Designing a minibinder for a winged helix-turn-helix domain

How does a small protein grip a surface that is both charged and greasy? The target, a winged helix-turn-helix domain-containing protein from Pseudomonadota, presents helices studded with arginines beside a loop bearing hydrophobic side chains. Covering such a site strips water from polar groups, a cost that new interactions have to repay.

Target sequence: MAATGFRFEGFHLDPGNRRLTCNGAPVELNARYLDALLLLVREPGQLVPKDRFMGEVWRGIPVTDEALTQCIRTLRRQLGDDATSPRFIETVPKHGYRFIAAVRPEHQNTHPSPLAGLL

Starting binder, 69 residues long: SSESAAELEREIERFEERMDRYFERADNELMELHERGGASRAEYERINRRFRRGSRYYDDWMARARRRQ

In silico complex, binder last:
Amino acid sequence: MAATGFRFEGFHLDPGNRRLTCNGAPVELNARYLDALLLLVREPGQLVPKDRFMGEVWRGIPVTDEALTQCIRTLRRQLGDDATSPRFIETVPKHGYRFIAAVRPEHQNTHPSPLAGLL
Amino acid sequence: SSESAAELEREIERFEERMDRYFERADNELMELHERGGASRAEYERINRRFRRGSRYYDDWMARARRRQ
Repeated sequence: MAATGFRFEGFHLDPGNRRLTCNGAPVELNARYLDALLLLVREPGQLVPKDRFMGEVWRGIPVTDEALTQCIRTLRRQLGDDATSPRFIETVPKHGYRFIAAVRPEHQNTHPSPLAGLL
Repeated sequence: SSESAAELEREIERFEERMDRYFERADNELMELHERGGASRAEYERINRRFRRGSRYYDDWMARARRRQ
């Protein structure tokens, strides 16, 4: 079952409503940057190469690497992150980025199986 | 002084907000071109030059600001 939301530190990312909150308060992000954050938090601990951002966030539009660089810079600022001592987004030089905070996926509208505790 | 440090921090914050708007406008224009069924190579390159120019300006400004801290 696909996750319906993600929690990391005091943040909550809701892809269905396209919202990011920090301790309940909204955090403003443009649509592109929200998609980049979602790509990162769906694969915590894994390298996300630059080409995946270009294909999945910018939909293969021929955009320069600087667009991704500025996207990550803005994400870091909105998360209260620091590129030199990262808590959320680690740069993998020349390759891409990795989300390094612990992520707790949510499955809010999933009915638990009544048999799960019996099997 | 602590007043001078606070003034620099506010200056940096205003700069960051201005640059956020700059990059958001470039990204929005890119999206509009995409939604119209794509643009010529020249149109995409014009927007890409804005990203590159803005990024260089951001880096240069921030480097100078860090030396003042």

All structures and binding effects here are predicted by computation, and none is measured. Each trial mutates the template, the best binder so far. Target residues are always labelled as such, and all others belong to the binder.

1. What do Leu30→Val and Arg52→Met do? Leu30, on helix 1, rests against target Ile61 and Val63, while Arg52, on helix 2, touches target Thr64. Result: The pair is predicted to be neutral, so the template stays. Val30 keeps both loop contacts, and Met52 reaches target Thr64 and Glu66. Both replacements seem able to supply similar packing.

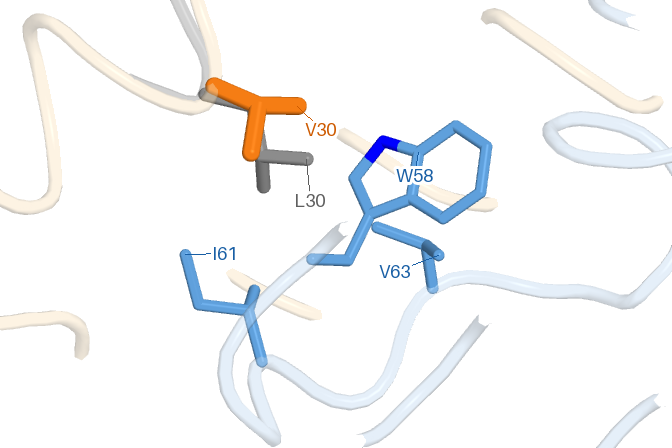
Leu30→Val, with the old side chain in gray, the new one in orange, and target Trp58, Ile61 and Val63 in blue. Only one of the repeated predictions is pictured each time, with dashes for its possible hydrogen bonds; a bond that most other predictions lack is treated as absent in the text.

2. How do Asp20→Phe and Met31→Leu fare on helix 1? Asp20 hydrogen-bonds to target Thr74 and forms a salt bridge with target Arg77. Met31 lies against target Arg32. Result: This change is predicted to be strongly deleterious. Phe20 touches target Glu28 and Thr74 but makes neither polar interaction, and Leu31 only grazes target Arg32 and Ile61. Lost charge pairing and looser packing may both contribute.

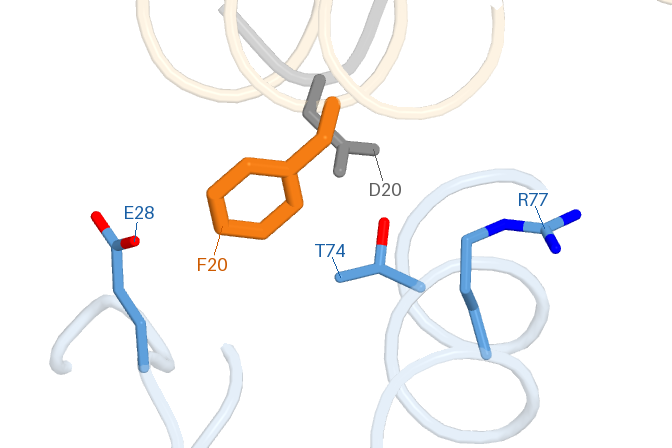
Asp20→Phe beside target Glu28, Thr74 and Arg77.

3. What about Asp27→His with Tyr58→Gln? Asp27, on helix 1, pairs with the charge of target Arg32 and hydrogen-bonds to target Trp58. Tyr58, on helix 2, leans on target Arg73. Result: The mutations are predicted to be deleterious. His27 hydrogen-bonds to both partners without the salt bridge, and Gln58 still meets target Arg73. Met31, Phe51 and Ser55 each lose a contact, suggesting a poorer overall fit.

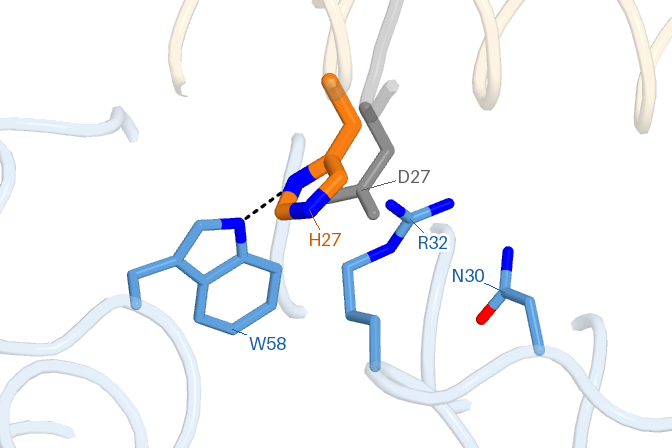
Asp27→His with target Asn30, Arg32 and Trp58.

4. What happens with Leu30→Ala and Phe51→Trp? Leu30 covers target Ile61 and Val63, and Phe51, on helix 2, sits against target Thr64 and Ala67. Result: A strongly deleterious effect is predicted. Ala30 hardly reaches target Ile61, while Trp51 settles against target Val63, Glu66 and Ala67. Alanine is probably too short to cover the loop, though the bulkier ring could also be responsible.

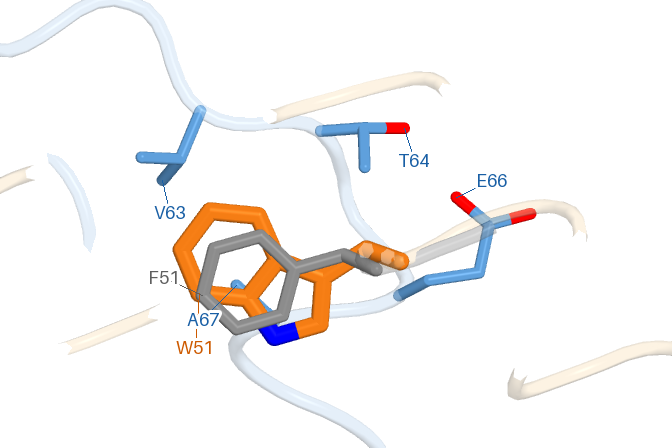
Phe51→Trp near target Val63, Thr64, Glu66 and Ala67.

5. What follows from Glu17→Asp and Met31→Phe? Glu17, on helix 1, has no stable target partner, and Met31 touches target Arg32. Result: The pair is predicted to be beneficial and is carried into the template. Asp17 forms a salt bridge with target Arg77, and Phe31 spans target Arg32, Trp58 and Ile61. Asp27 and Asn28 also gain hydrogen bonds. The added charge pair, the broad aromatic surface or both could explain the gain.

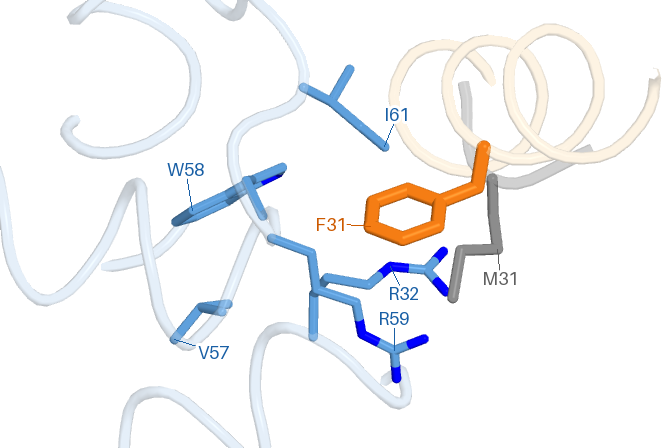
Met31→Phe among target Arg32, Trp58, Arg59 and Ile61.

6. How does helix 1 respond to Glu16→Gln and Phe23→Asn? Glu16 forms a salt bridge with target Arg73 and touches target Arg77, while Phe23 lies over target Gln70. Result: Together they are predicted to be strongly deleterious. Gln16 hydrogen-bonds to target Arg77 and Asn23 to target Gln70, but positions 16 and 20 lose their bridges to target Arg73. The new bonds apparently cannot replace the lost charge and ring.

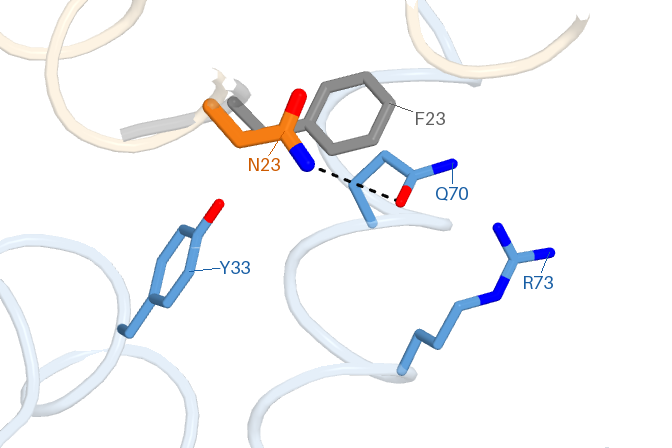
Phe23→Asn with target Tyr33, Gln70 and Arg73.

7. What do Phe23→Lys and Asp27→Tyr bring? Phe23 contacts target Gln70, and Asp27 links to target Asn30, Arg32 and Trp58. Result: The combination is predicted to be strongly deleterious. The modelled binder has no reliable placement on the target, so contacts cannot explain the outcome.

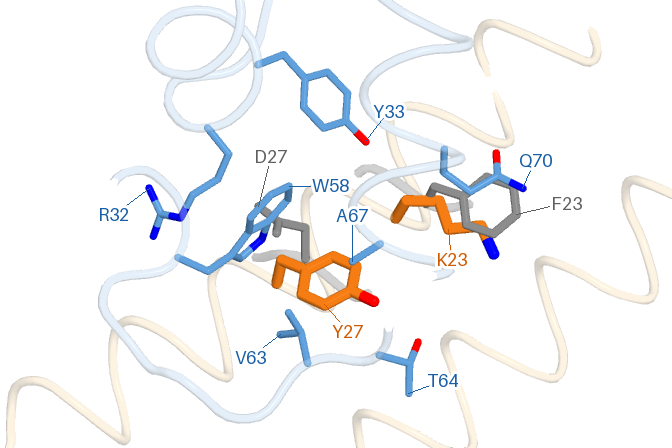
Asp27→Tyr and Phe23→Lys, with target residues including Arg32, Trp58 and Gln70.

8. What is the effect of Phe23→Glu with Asn28→Val? Phe23 rests on target Gln70, and Asn28, also on helix 1, hydrogen-bonds to target Arg32. Result: These are predicted to be strongly deleterious. Glu23 still touches target Gln70 and pairs with target Arg73, but Glu16 and Asp20 lose that arginine. Val28 has no lasting contact. The new acid may merely compete with its neighbours.

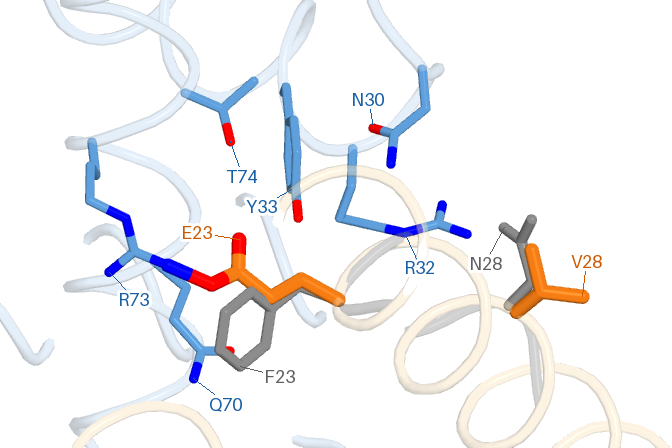
Phe23→Glu and Asn28→Val near target Asn30, Arg32, Gln70 and Arg73.

9. How do Glu13→Phe and Phe51→Leu compare with the template? Glu13, on helix 1, just brushes target Arg77, and Phe51 contacts target Val63, Thr64 and Ala67. Result: The predicted effect is neutral, and neither is kept. Phe13 finds no steady partner, Leu51 touches only target Thr64, and several salt bridges rearrange. Leucine may offer enough hydrophobic bulk at position 51.

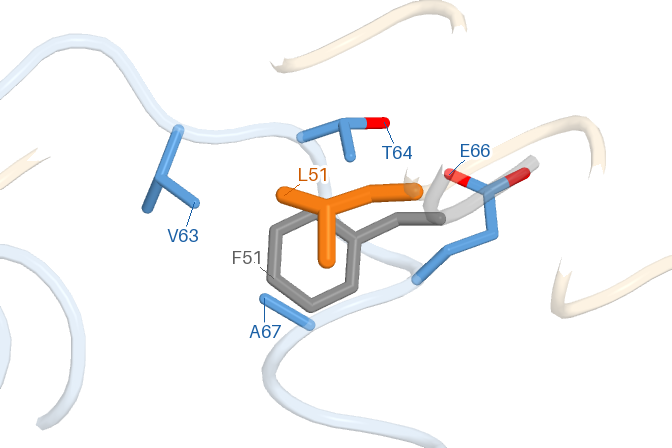
Phe51→Leu beside target Val63, Thr64, Glu66 and Ala67.

10. What comes of Asp27→Ala and Arg52→Tyr? Asp27 has a salt bridge to target Arg32 and hydrogen bonds to target Asn30 and Trp58. Arg52 lies against target Glu66. Result: The pair is predicted to be neutral, leaving the template unchanged. Ala27 nestles against target Arg32 and Trp58, Tyr52 skims target Glu66, and Glu24 gains a hydrogen bond to target Asn30. The charge at position 27 appears dispensable.

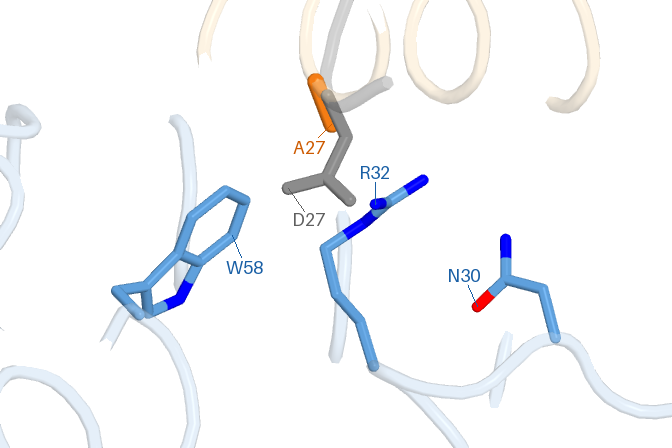
Asp27→Ala with target Asn30, Arg32 and Trp58.

11. What about Glu24→Ser with Asp27→Asn? Glu24, on helix 1, touches target Asn30, and Asp27 engages target Asn30, Arg32 and Trp58. Result: The mutations are predicted to be beneficial, and both join the template. Ser24 hydrogen-bonds to target Asn30, including a backbone bond, and Asn28 switches to the same partner. Asn27 rests on target Arg32 and hydrogen-bonds to target Tyr33 and Trp58. Compact neutral groups that both donate and accept hydrogen bonds may suit this patch.

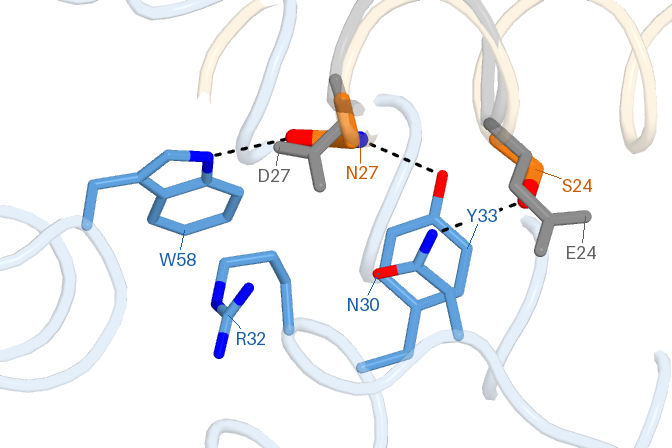
Asp27→Asn and Glu24→Ser among target Asn30, Arg32, Tyr33 and Trp58.

12. What do Phe31→Arg and Tyr44→Phe change? Phe31 now covers target Arg32, Trp58, Arg59 and Ile61, while Tyr44, on helix 2, meets target Ile61 and Pro62. Result: They are predicted to be deleterious. Phe44 preserves both contacts, but Arg31 makes only glancing contact with target Arg32. Position 31 is the likelier cause, since a cation replaces a ring near two target arginines.

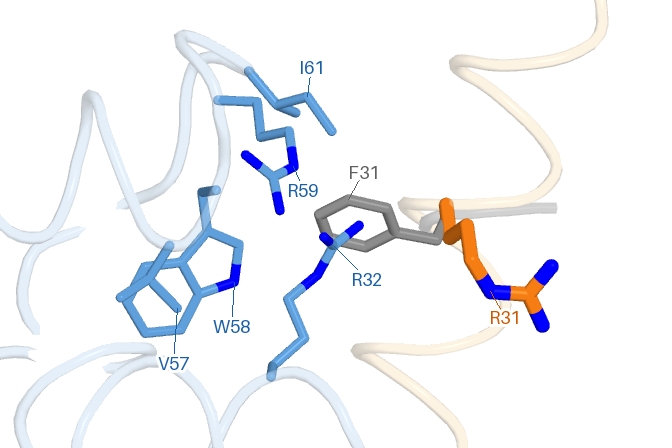
Phe31→Arg near target Arg32, Trp58, Arg59 and Ile61.

13. How do Asp17→Asn and Asp20→Arg fare? Both aspartates pair with target Arg77, and Asp20 also engages target Arg73 and Thr74. Result: The change is predicted to be strongly deleterious. Asn17 loses steady contact, while Arg20 touches target Thr74 and brings its positive charge close to target Arg77. Attraction has probably given way to repulsion.

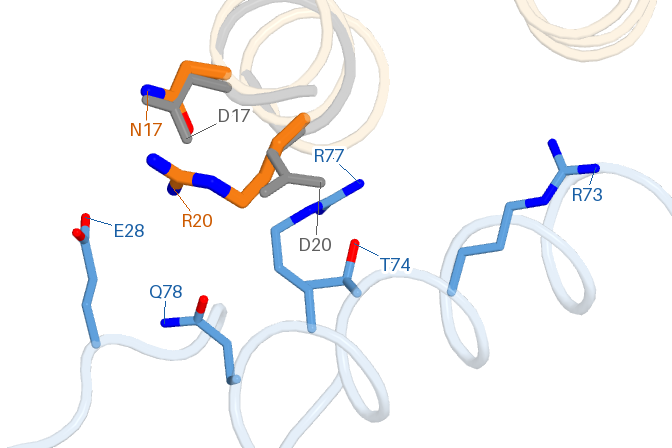
Asp20→Arg and Asp17→Asn with target Arg73, Thr74 and Arg77.

14. What happens with Phe23→Met and Asn28→Tyr? Phe23 sits on target Gln70, and Asn28 hydrogen-bonds to target Asn30. Result: A strongly deleterious effect is predicted. Met23 still touches target Gln70, but Tyr28 has no stable partner. Ser24 loses a bond to target Asn30, and Glu16 and Asp20 lose their bridges to target Arg73. A flexible chain may substitute poorly for the ring, or tyrosine may disturb the polar network.

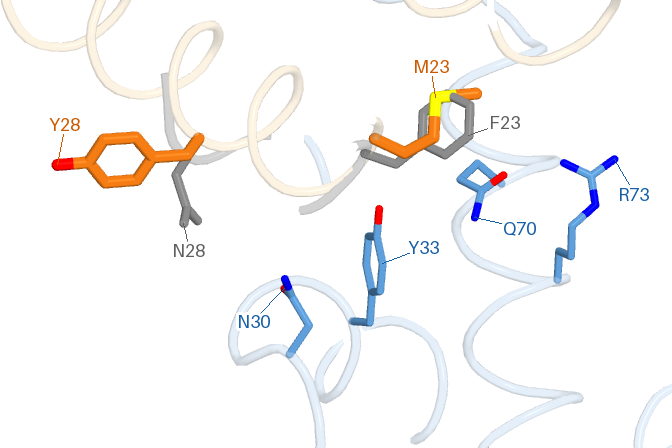
Phe23→Met and Asn28→Tyr beside target Asn30, Tyr33, Gln70 and Arg73.

15. What follows from Glu16→Asp and Arg52→His? Glu16 pairs with target Arg73 and touches target Arg77, while Arg52 lies along target Thr64 and Glu66. Result: This pair is predicted to be deleterious. Asp16 forms salt bridges with both arginines, and His52 hydrogen-bonds to target Glu66 but leaves target Thr64. These contacts do not readily explain the decline.

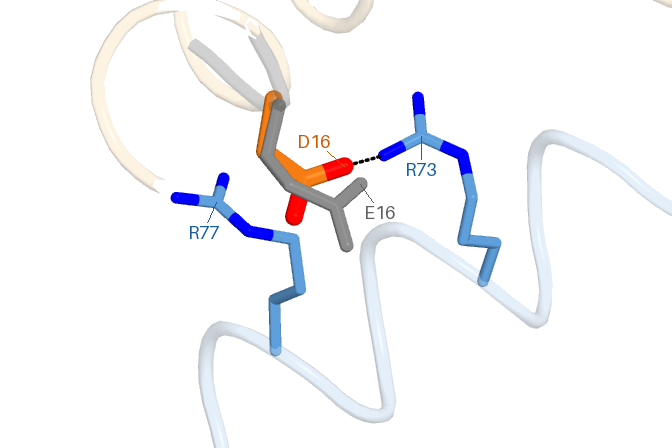
Glu16→Asp with target Arg73 and Arg77.

16. What do Asp20→Thr and Phe23→Ser do? Asp20 connects target Arg73, Thr74 and Arg77, and Phe23 covers target Gln70. Result: The two are predicted to be deleterious together. Thr20 scarcely reaches target Thr74 and Arg77, while Ser23 hydrogen-bonds to target Gln70. That bond seems too little to offset the missing salt bridges and aromatic surface.

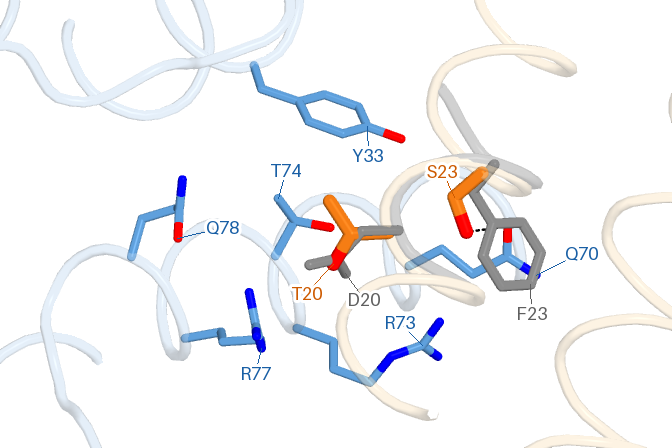
Asp20→Thr and Phe23→Ser near target Gln70, Arg73, Thr74 and Arg77.

17. How does the template take Asn27→Leu and Phe51→Ala? Asn27 touches target Arg32 and hydrogen-bonds to target Tyr33 and Trp58. Phe51 rests on target Val63, Thr64 and Ala67. Result: The combination is predicted to be strongly deleterious. Leu27 keeps the same neighbours without the hydrogen bonds, and Ala51 makes no consistent contact. Since alanine at 27 is tolerated in trial 10, lost bulk at 51 is a plausible cause, though leucine may also fit poorly.

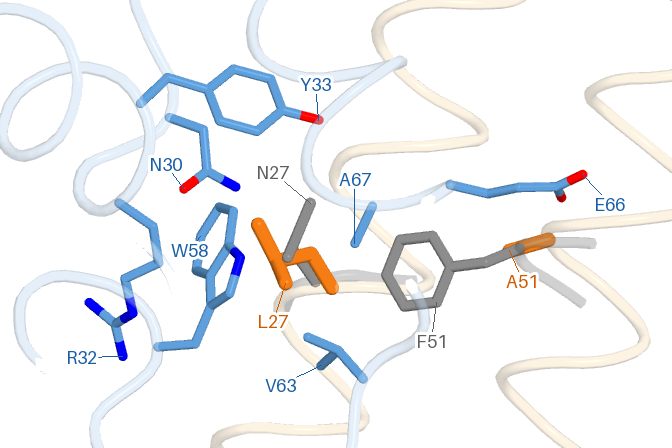
Asn27→Leu and Phe51→Ala with target Arg32, Tyr33, Trp58, Val63 and Ala67.

The best design is the template from trial 11, carrying Glu17→Asp, Glu24→Ser, Asp27→Asn and Met31→Phe. Together these mutations are predicted to be strongly beneficial relative to the start, and the interface is modelled with confidence.

Final sequence: SSESAAELEREIERFEDRMDRYFSRANNELFELHERGGASRAEYERINRRFRRGSRYYDDWMARARRRQ

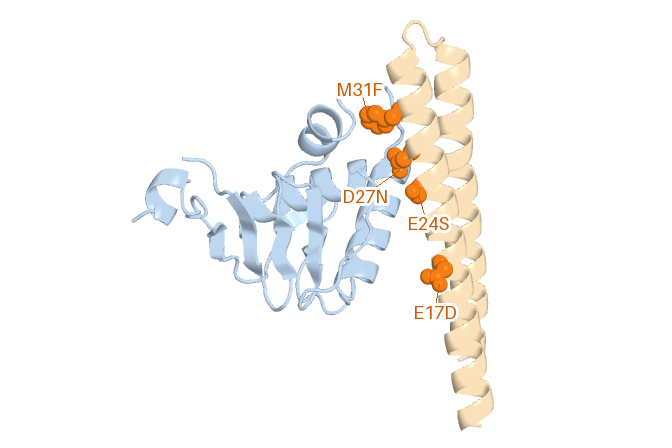
The final complex, with the target in pale blue, the binder in pale orange, and side chains that differ from the start as orange spheres.

What does this target want from a binder? Because the mutations come in pairs, preferences at single positions remain inferences. The predictions favor an acidic stretch on helix 1, where Glu13, Glu16, Asp17 and especially Asp20 face target Arg73 and Arg77. Further along, they favor the neutral hydrogen-bonding side chains of Ser24, Asn27 and Asn28 around target Asn30, Tyr33 and Trp58.

For packing, the predictions favor Phe23 over target Gln70, Phe31 against target Arg32 and the loop around target Ile61, and phenylalanine or leucine at 51 near target Thr64. Leucine or valine at 30 helps cover that loop, alongside Tyr44 and the untested His34 and Asn48.

The changes to avoid, by these predictions, are removing the acid at 20, replacing the ring at 23, putting a positive charge at 20 or 31, and shrinking 30 or 51 to alanine. Tryptophan at 51 and valine or tyrosine at 28 are also suspect. A new hydrogen bond or salt bridge is no guarantee of better predicted binding, particularly when neighbouring residues lose theirs.